One glutamate stands out on this DUF1902 domain-containing protein from Alphaproteobacteria. It sits on a β-strand in an acidic patch, where the starting nanobody meets it with two lysines, an arginine and a glutamate of its own.

Target: MGSLKSRRKSFTFNERTLEIRVVFDDDAEWTTWVYEDGHRLAAVASIEHETVVEGLTQGNDVIGDLIEASVSDVLAGDVELPPRKVS

Starting nanobody: QVQLQESGGGLVQAGGSLRLSCAASRSLSNIVKLNWYRQPPGMQRELVATILDDGSTNYADSVKGRFTISRDRARNTVYLQMNSLKPEDTGVYYCNAKVRAKNPLFRREYWGQGTQVTVSS

Folding the sequences together gives this model.
Amino acid sequence: MGSLKSRRKSFTFNERTLEIRVVFDDDAEWTTWVYEDGHRLAAVASIEHETVVEGLTQGNDVIGDLIEASVSDVLAGDVELPPRKVS
Amino acid sequence: QVQLQESGGGLVQAGGSLRLSCAASRSLSNIVKLNWYRQPPGMQRELVATILDDGSTNYADSVKGRFTISRDRARNTVYLQMNSLKPEDTGVYYCNAKVRAKNPLFRREYWGQGTQVTVSS
């Protein structure tokens, strides 16, 4: 469980270096978020915890699948991102 | 793409009422859930109220009987009526929509930017 929370994937989109990270919340759901330079920009997708647990017992990397789907959605332009703000 | 925008937050005295609105930029189809969350100062975001596509609702115990979530489909708007407000209701309130993704195990996430609610004693 703890290692699932540390999963992340960096990628480049429109000359921005972005990162998908997973967050576990009070709703027993795992949510992917886009980060840039340590700042949280946008949520992408989620999956129920029970589905993650079932996947683990079946040898399926459903968190990895969620991350890959999230990267794909960002690269496709399906996720609204704020303008880059550099402080 | 769907954009969500909250409004109706502000400063109110304990015992007062506020109505929050969340406008969606387009009609929301394939809805799984519409939610209100809040983040009290220095605390993690917590679920407050849920309305499912069939109209059924759920509430956190701390707000049950005081808060009502509702939806106006024609206006693409979700509401949170907050009555009998307490100082512990203070926080940033977020609108959230979870819709069916291409993969049936996944949900696409839409979040608003948040609106501040401050309840003074």

Numbering is sequential along each chain, so that target residue is Glu29. All structures and binding changes here are computed predictions, unconfirmed by experiment. Each mutant is built on, and compared with, the best design so far.

The first mutant is L52Y/R108Y/E109A. In the binder's CDR3, Arg108 hydrogen-bonds to the backbone of target Val44 and Asp78, while Glu109 lies near target Glu29, against Thr31 and the Ala43–Ser46 strand. Leu52, in CDR2, has no steady contact. Computed binding drops sharply, and no reliable pose emerges to show why.

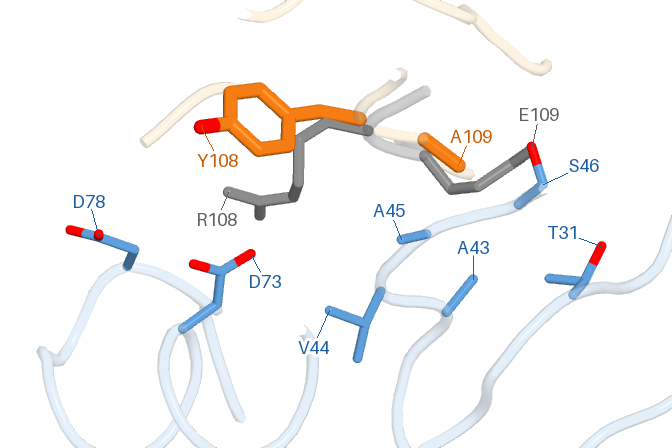
E109A and R108Y, laid onto the earlier pose near target Thr31, Val44 and Asp78, with old side chains gray, new ones orange and target residues blue. Each close-up shows one of several predicted models, with close polar atoms joined by dashes; the description keeps to bonds found in a majority of the models.

L105I/R107K/R108K stays within CDR3. Binder Leu105 touches target Thr51, and Arg107, next to the backbone-binding Arg108, forms salt bridges with target Glu29 and Glu48. Computed binding goes down. Ile105 adds contact with target Ile47 and Lys107 keeps both bridges, but Lys108 loses the backbone bonds and binder Tyr37 loses its bond to target Asp27. Charge alone may not replace arginine's branched hydrogen-bonding group.

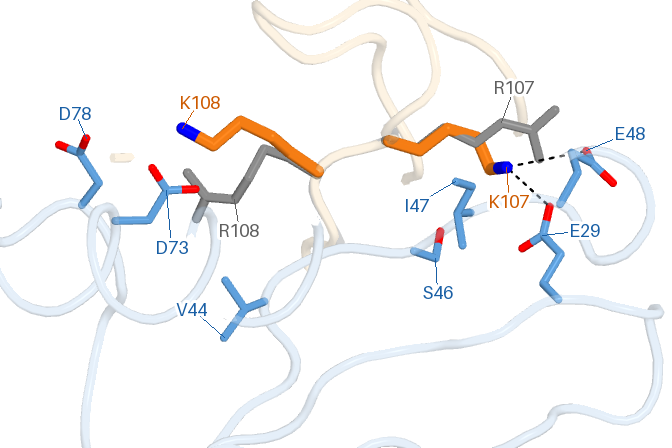
R107K and R108K, with target Glu29, Val44, Glu48 and Asp78.

Next comes L105I/F106L/R108F. Between Leu105 and Arg108, binder Phe106 rests on target Ile47 and on Asp65, Leu66 and Ala69 of a helix. Computed binding falls far, and the pose is uncertain. A smaller group at 106 and no side-chain donor at 108 could both contribute.

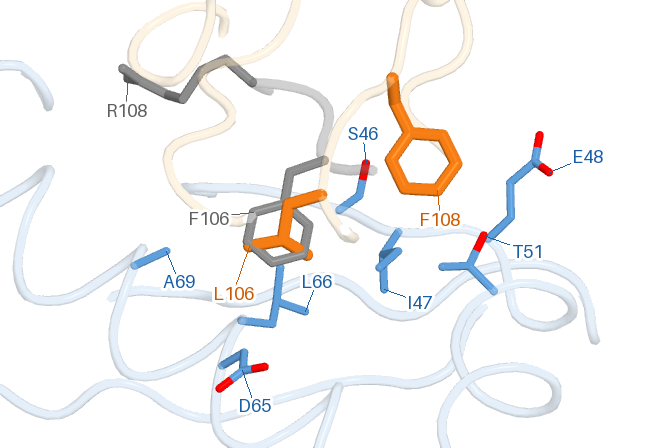
F106L and R108F, with target Ile47, Leu66 and Ala69.

L105R/F106Q/E109D makes the binder's contacts with target Thr51 and Leu66 polar, and shortens its acid near target Glu29. The result is a large loss of computed binding, with no dependable pose. Glutamine is probably a poor partner for the mostly hydrophobic patch under position 106.

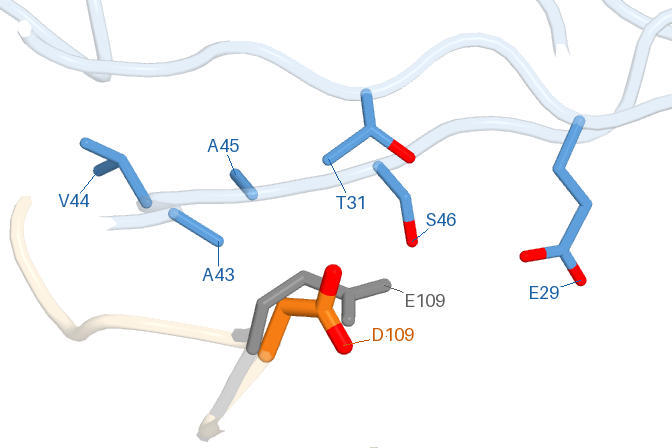
E109D, laid onto the earlier pose beside target Glu29, Thr31 and Ser46.

In L105D/F106V/R107Y, the binder exchanges its leucine on target Thr51, its ring on the helix and its doubly bridged arginine. Computed binding goes down steeply. Asp105 still touches target Thr51, but Val106 reaches only Leu66, and Tyr107 offers a hydrogen bond to Glu48 in place of two salt bridges. Lost packing and lost charge pairing likely add up.

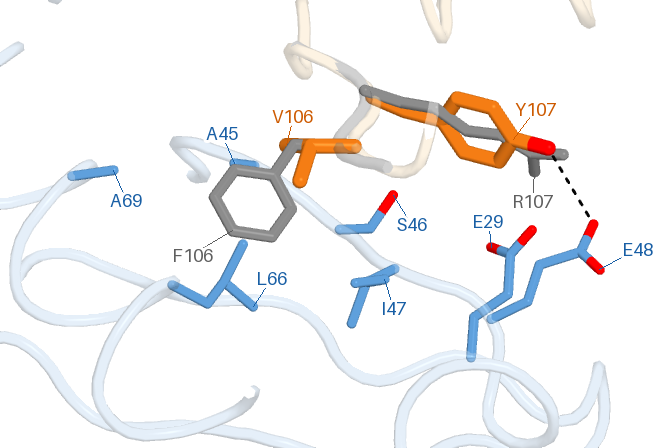
R107Y and F106V, with target Glu29, Glu48 and Leu66.

S29F/I31V/R108N changes two binder CDR1 residues without steady contacts, plus the arginine that holds the target backbone. Computed binding is much lower, and the complex cannot be placed reliably. Asparagine may be too short at 108, although an effect on CDR1 shape is also possible.

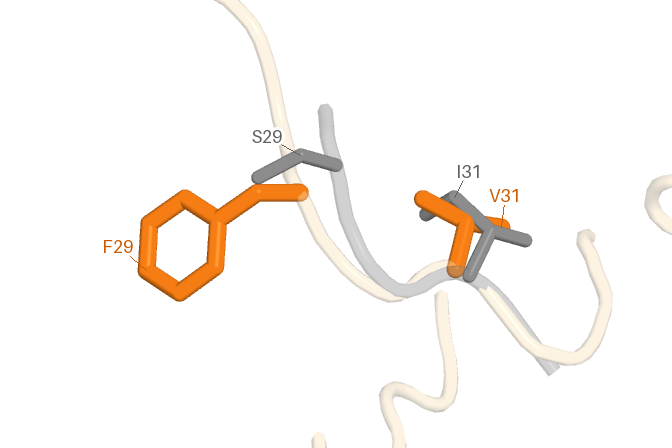
S29F and I31V, laid onto the earlier pose, with no target residue close enough to draw.

F106N/R108Q/E109W replaces the binder's helix-facing ring and two residues along the target's Ala43–Ser46 strand. Again computed binding plunges, leaving no trustworthy pose. Lost hydrophobic contact at 106 and crowding at 109 are plausible causes.

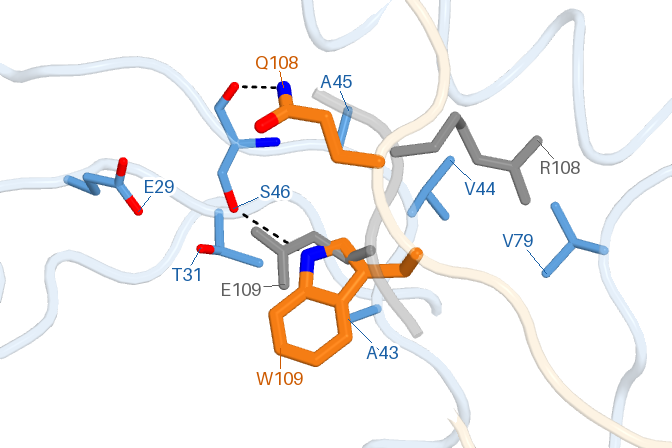
E109W and R108Q, with target Thr31, Ala43 and Val44.

With L105F/F106I/R107K, the binder's ring moves from the helix-facing position to the one on target Thr51, and lysine replaces the arginine between target Glu29 and Glu48. Computed binding goes down a long way. Phe105 adds contact with target Ile47 and Lys107 keeps the salt bridges, but Ile106 touches only Leu66. A ring next door apparently cannot compensate.

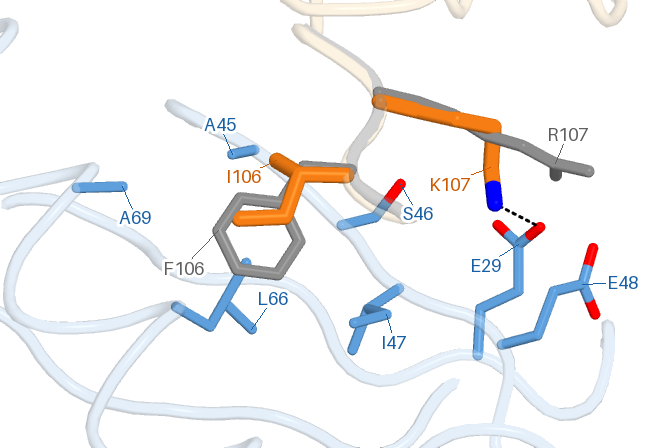
R107K and F106I, with target Glu29, Glu48 and Leu66.

L105K/R108V/E109Y alters the binder's contacts with target Thr51, the Val44 and Asp78 backbone, and the strand surface around Thr31. There is a large fall in computed binding. Tyr109 still packs on the strands, but Val108 only grazes target Val44. The pose shifts, and binder Lys33 trades target Glu29 for Asp27, perhaps because the anchor at 108 is gone or the tyrosine needs room.

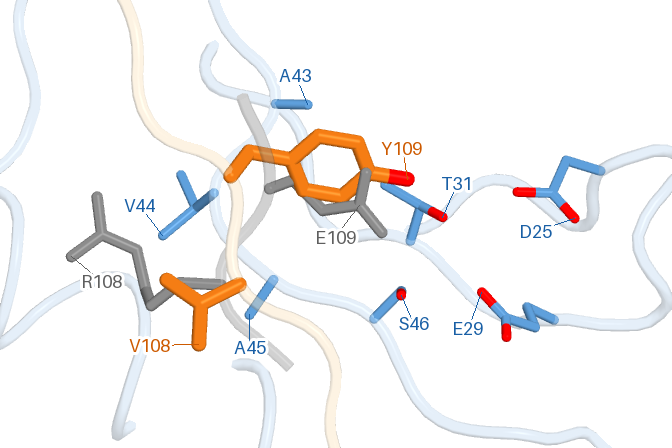
E109Y and R108V, with target Glu29, Thr31 and Val44.

K33R/F106Y/E109D makes conservative swaps at the binder's CDR1 lysine, which bridges to target Glu29, at its helix-facing ring and at its strand-facing acid. Computed binding drops heavily, with no reliable pose to explain it. Aspartate does retain a negative charge in an acidic neighborhood.

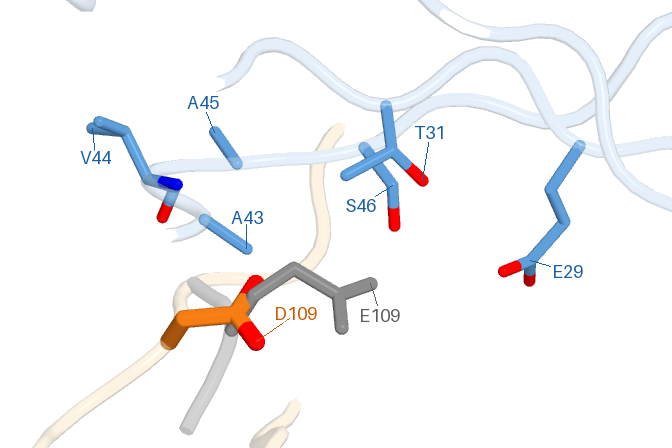
E109D, with target Glu29, Thr31 and Ser46.

L34V/F106Y/E109Q pairs the same ring swap with an amide in place of the acid near target Glu29. Binder Leu34, in CDR1, has no steady contact. Computed binding goes up, and this becomes the best design so far. Tyr106 covers target Ile47, Leu66 and Ala69, and Gln109 hydrogen-bonds to Thr31. Binder Lys33 and Asn35 gain bonds to target Asp27, while Tyr37 loses its own. Relief of charge repulsion is a likely reason, though no mutation is isolated.

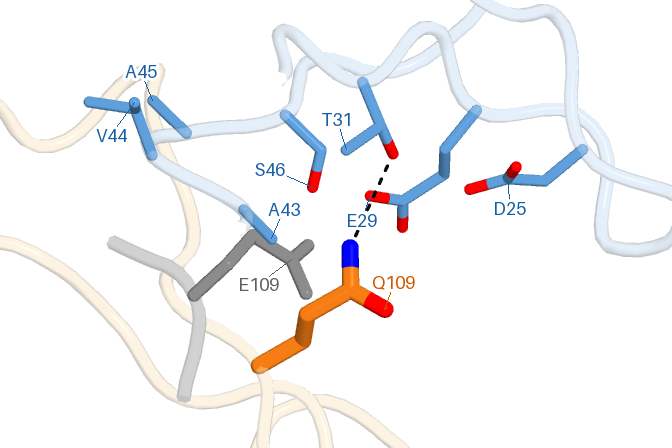
E109Q, with target Asp25, Glu29 and Thr31.

On this new background comes R107S/R108N/Q109V. Binder Arg107 bridges to target Glu29 and Glu48, Arg108 now bridges to Asp73, and Gln109 bonds to Thr31. Down goes computed binding. Val109 packs well along the target strand, but Ser107 keeps only its backbone bond to Ser46, and Asn108 scarcely makes contact. The missing salt bridges probably outweigh that packing.

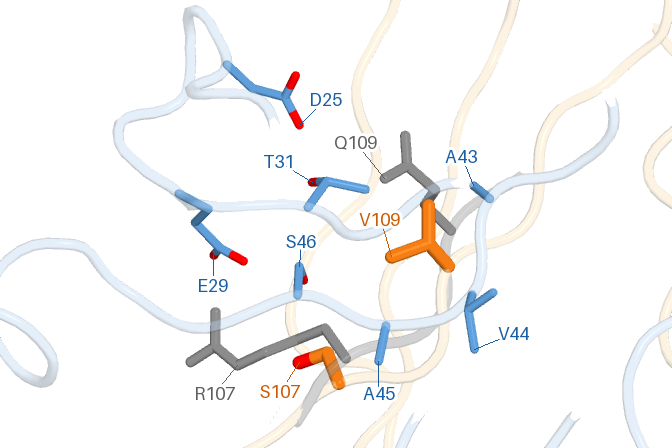
Q109V and R107S, with target Glu29, Ala43 and Ser46.

K33R/R107L/R108Y replaces the same two arginines, along with the binder lysine now shared by target Asp27 and Glu29. Computed binding sinks much lower, and no pose is convincing. Removing two positive charges from so acidic a site is a likely cost.

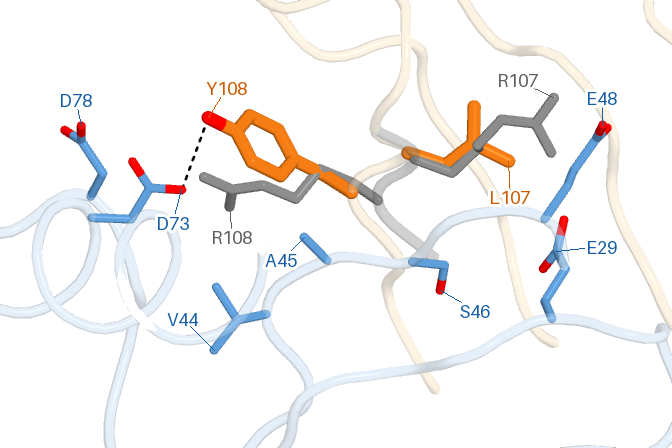
R107L and R108Y, with target Glu29, Glu48 and Asp73.

In D53N/K98R/Q109V, the CDR2 residue Asp53 has no steady contact, CDR3 Lys98 bridges to target Asp25, Asp27 and Glu29, and Gln109 bonds to target Thr31. Computed binding rises, so all three mutations carry forward. Arg98 keeps the aspartate bridges and adds hydrogen bonds to target Thr31 and Ser46, while Val109 packs on Thr31, Ala43, Ala45 and Ser46. Binder Tyr37 regains target Asp27, though Arg108 loses Asp73. Arginine may take over the polar work while valine fills the surface beside it; shedding an acid at 53 could also help.

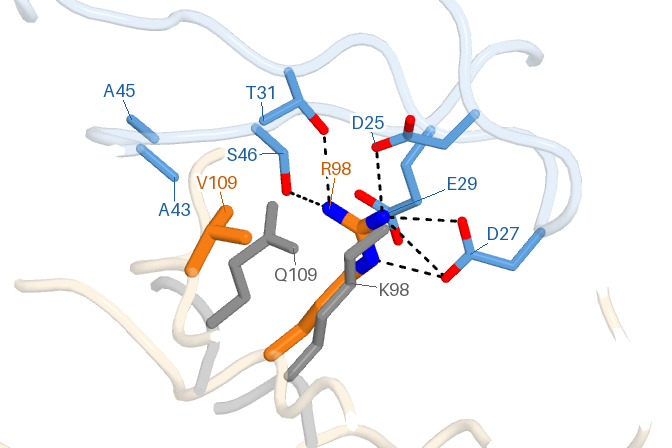
K98R and Q109V, with target Asp25, Asp27, Thr31 and Ser46.

L52F/R98K/R107S changes the binder's non-contacting CDR2 leucine, that new arginine, and the arginine paired with target Glu29 and Glu48. Computed binding falls steeply, and the pose is unresolved. Serine cannot form those salt bridges, and lysine may not span the network that Arg98 does.

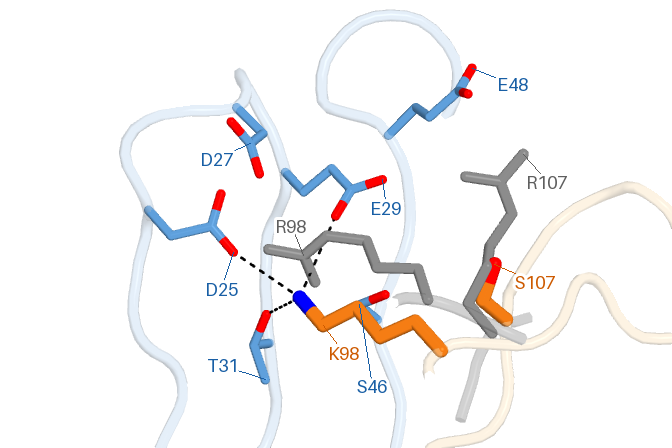
R98K and R107S, with target Asp25, Asp27, Glu29 and Glu48.

N96L/L105I/R108K involves binder Asn96, which grazes target Asp27, Leu105, now only loosely against target Ile47 and Thr51, and the backbone-binding Arg108. Computed binding goes down by a wide margin. Ile105 packs on target Ile47 and Leu96 brushes Trp33, but Lys108 again fails to make the backbone bonds. Binder contacts around target Asp26 and Asp27 also thin out, so the damage may come from both places.

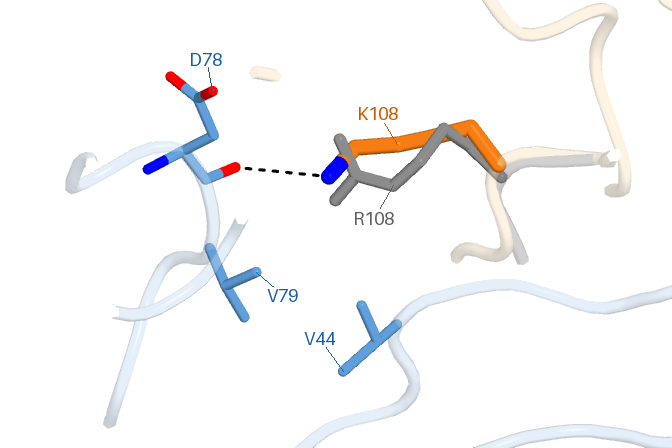
R108K, with target Val44, Asp78 and Val79.

The best design overall is the D53N/K98R/Q109V mutant, which differs from the start by L34V/D53N/K98R/F106Y/E109V. Its computed binding is far higher, and its interface is modelled with confidence.

Final nanobody: QVQLQESGGGLVQAGGSLRLSCAASRSLSNIVKVNWYRQPPGMQRELVATILNDGSTNYADSVKGRFTISRDRARNTVYLQMNSLKPEDTGVYYCNARVRAKNPLYRRVYWGQGTQVTVSS

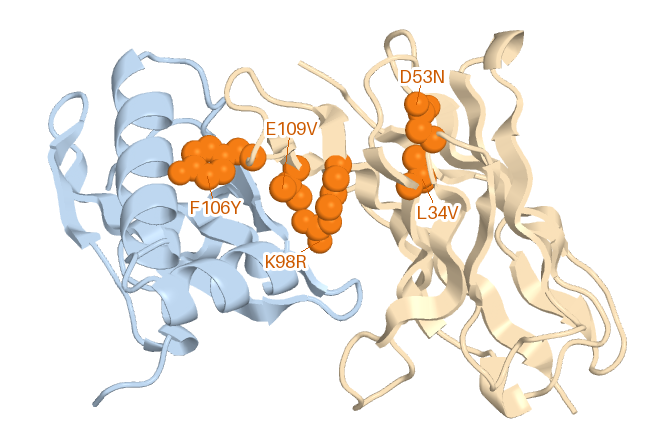
The final complex, with the target pale blue, the binder pale orange and the changed side chains as orange spheres.

The predictions favor a binder that meets this target's acids with positive charges and hydrogen-bond donors. Binder Lys33, Asn35, Tyr37 and Arg98 gather around target Asp27, with Lys33 also pairing with Glu29 and Arg98 with Asp25. Arg107 bridges target Glu29 and Glu48, and Arg108 holds the backbone of target Val44 and Asp78. Position 106 appears to need an aromatic ring over target Ile47, Leu66 and Ala69, and 109 a modest, uncharged side chain such as valine. In the binder's framework, Leu47 packs on target Asp26 and Asp27, and Trp111 on target Trp33.

The predictions disfavor replacing Arg107 or Arg108, even with lysine, putting a smaller residue at 106, or leaving an acid or a bulky ring at 109. Since every mutant combines three mutations, these preferences are inferred from patterns across them.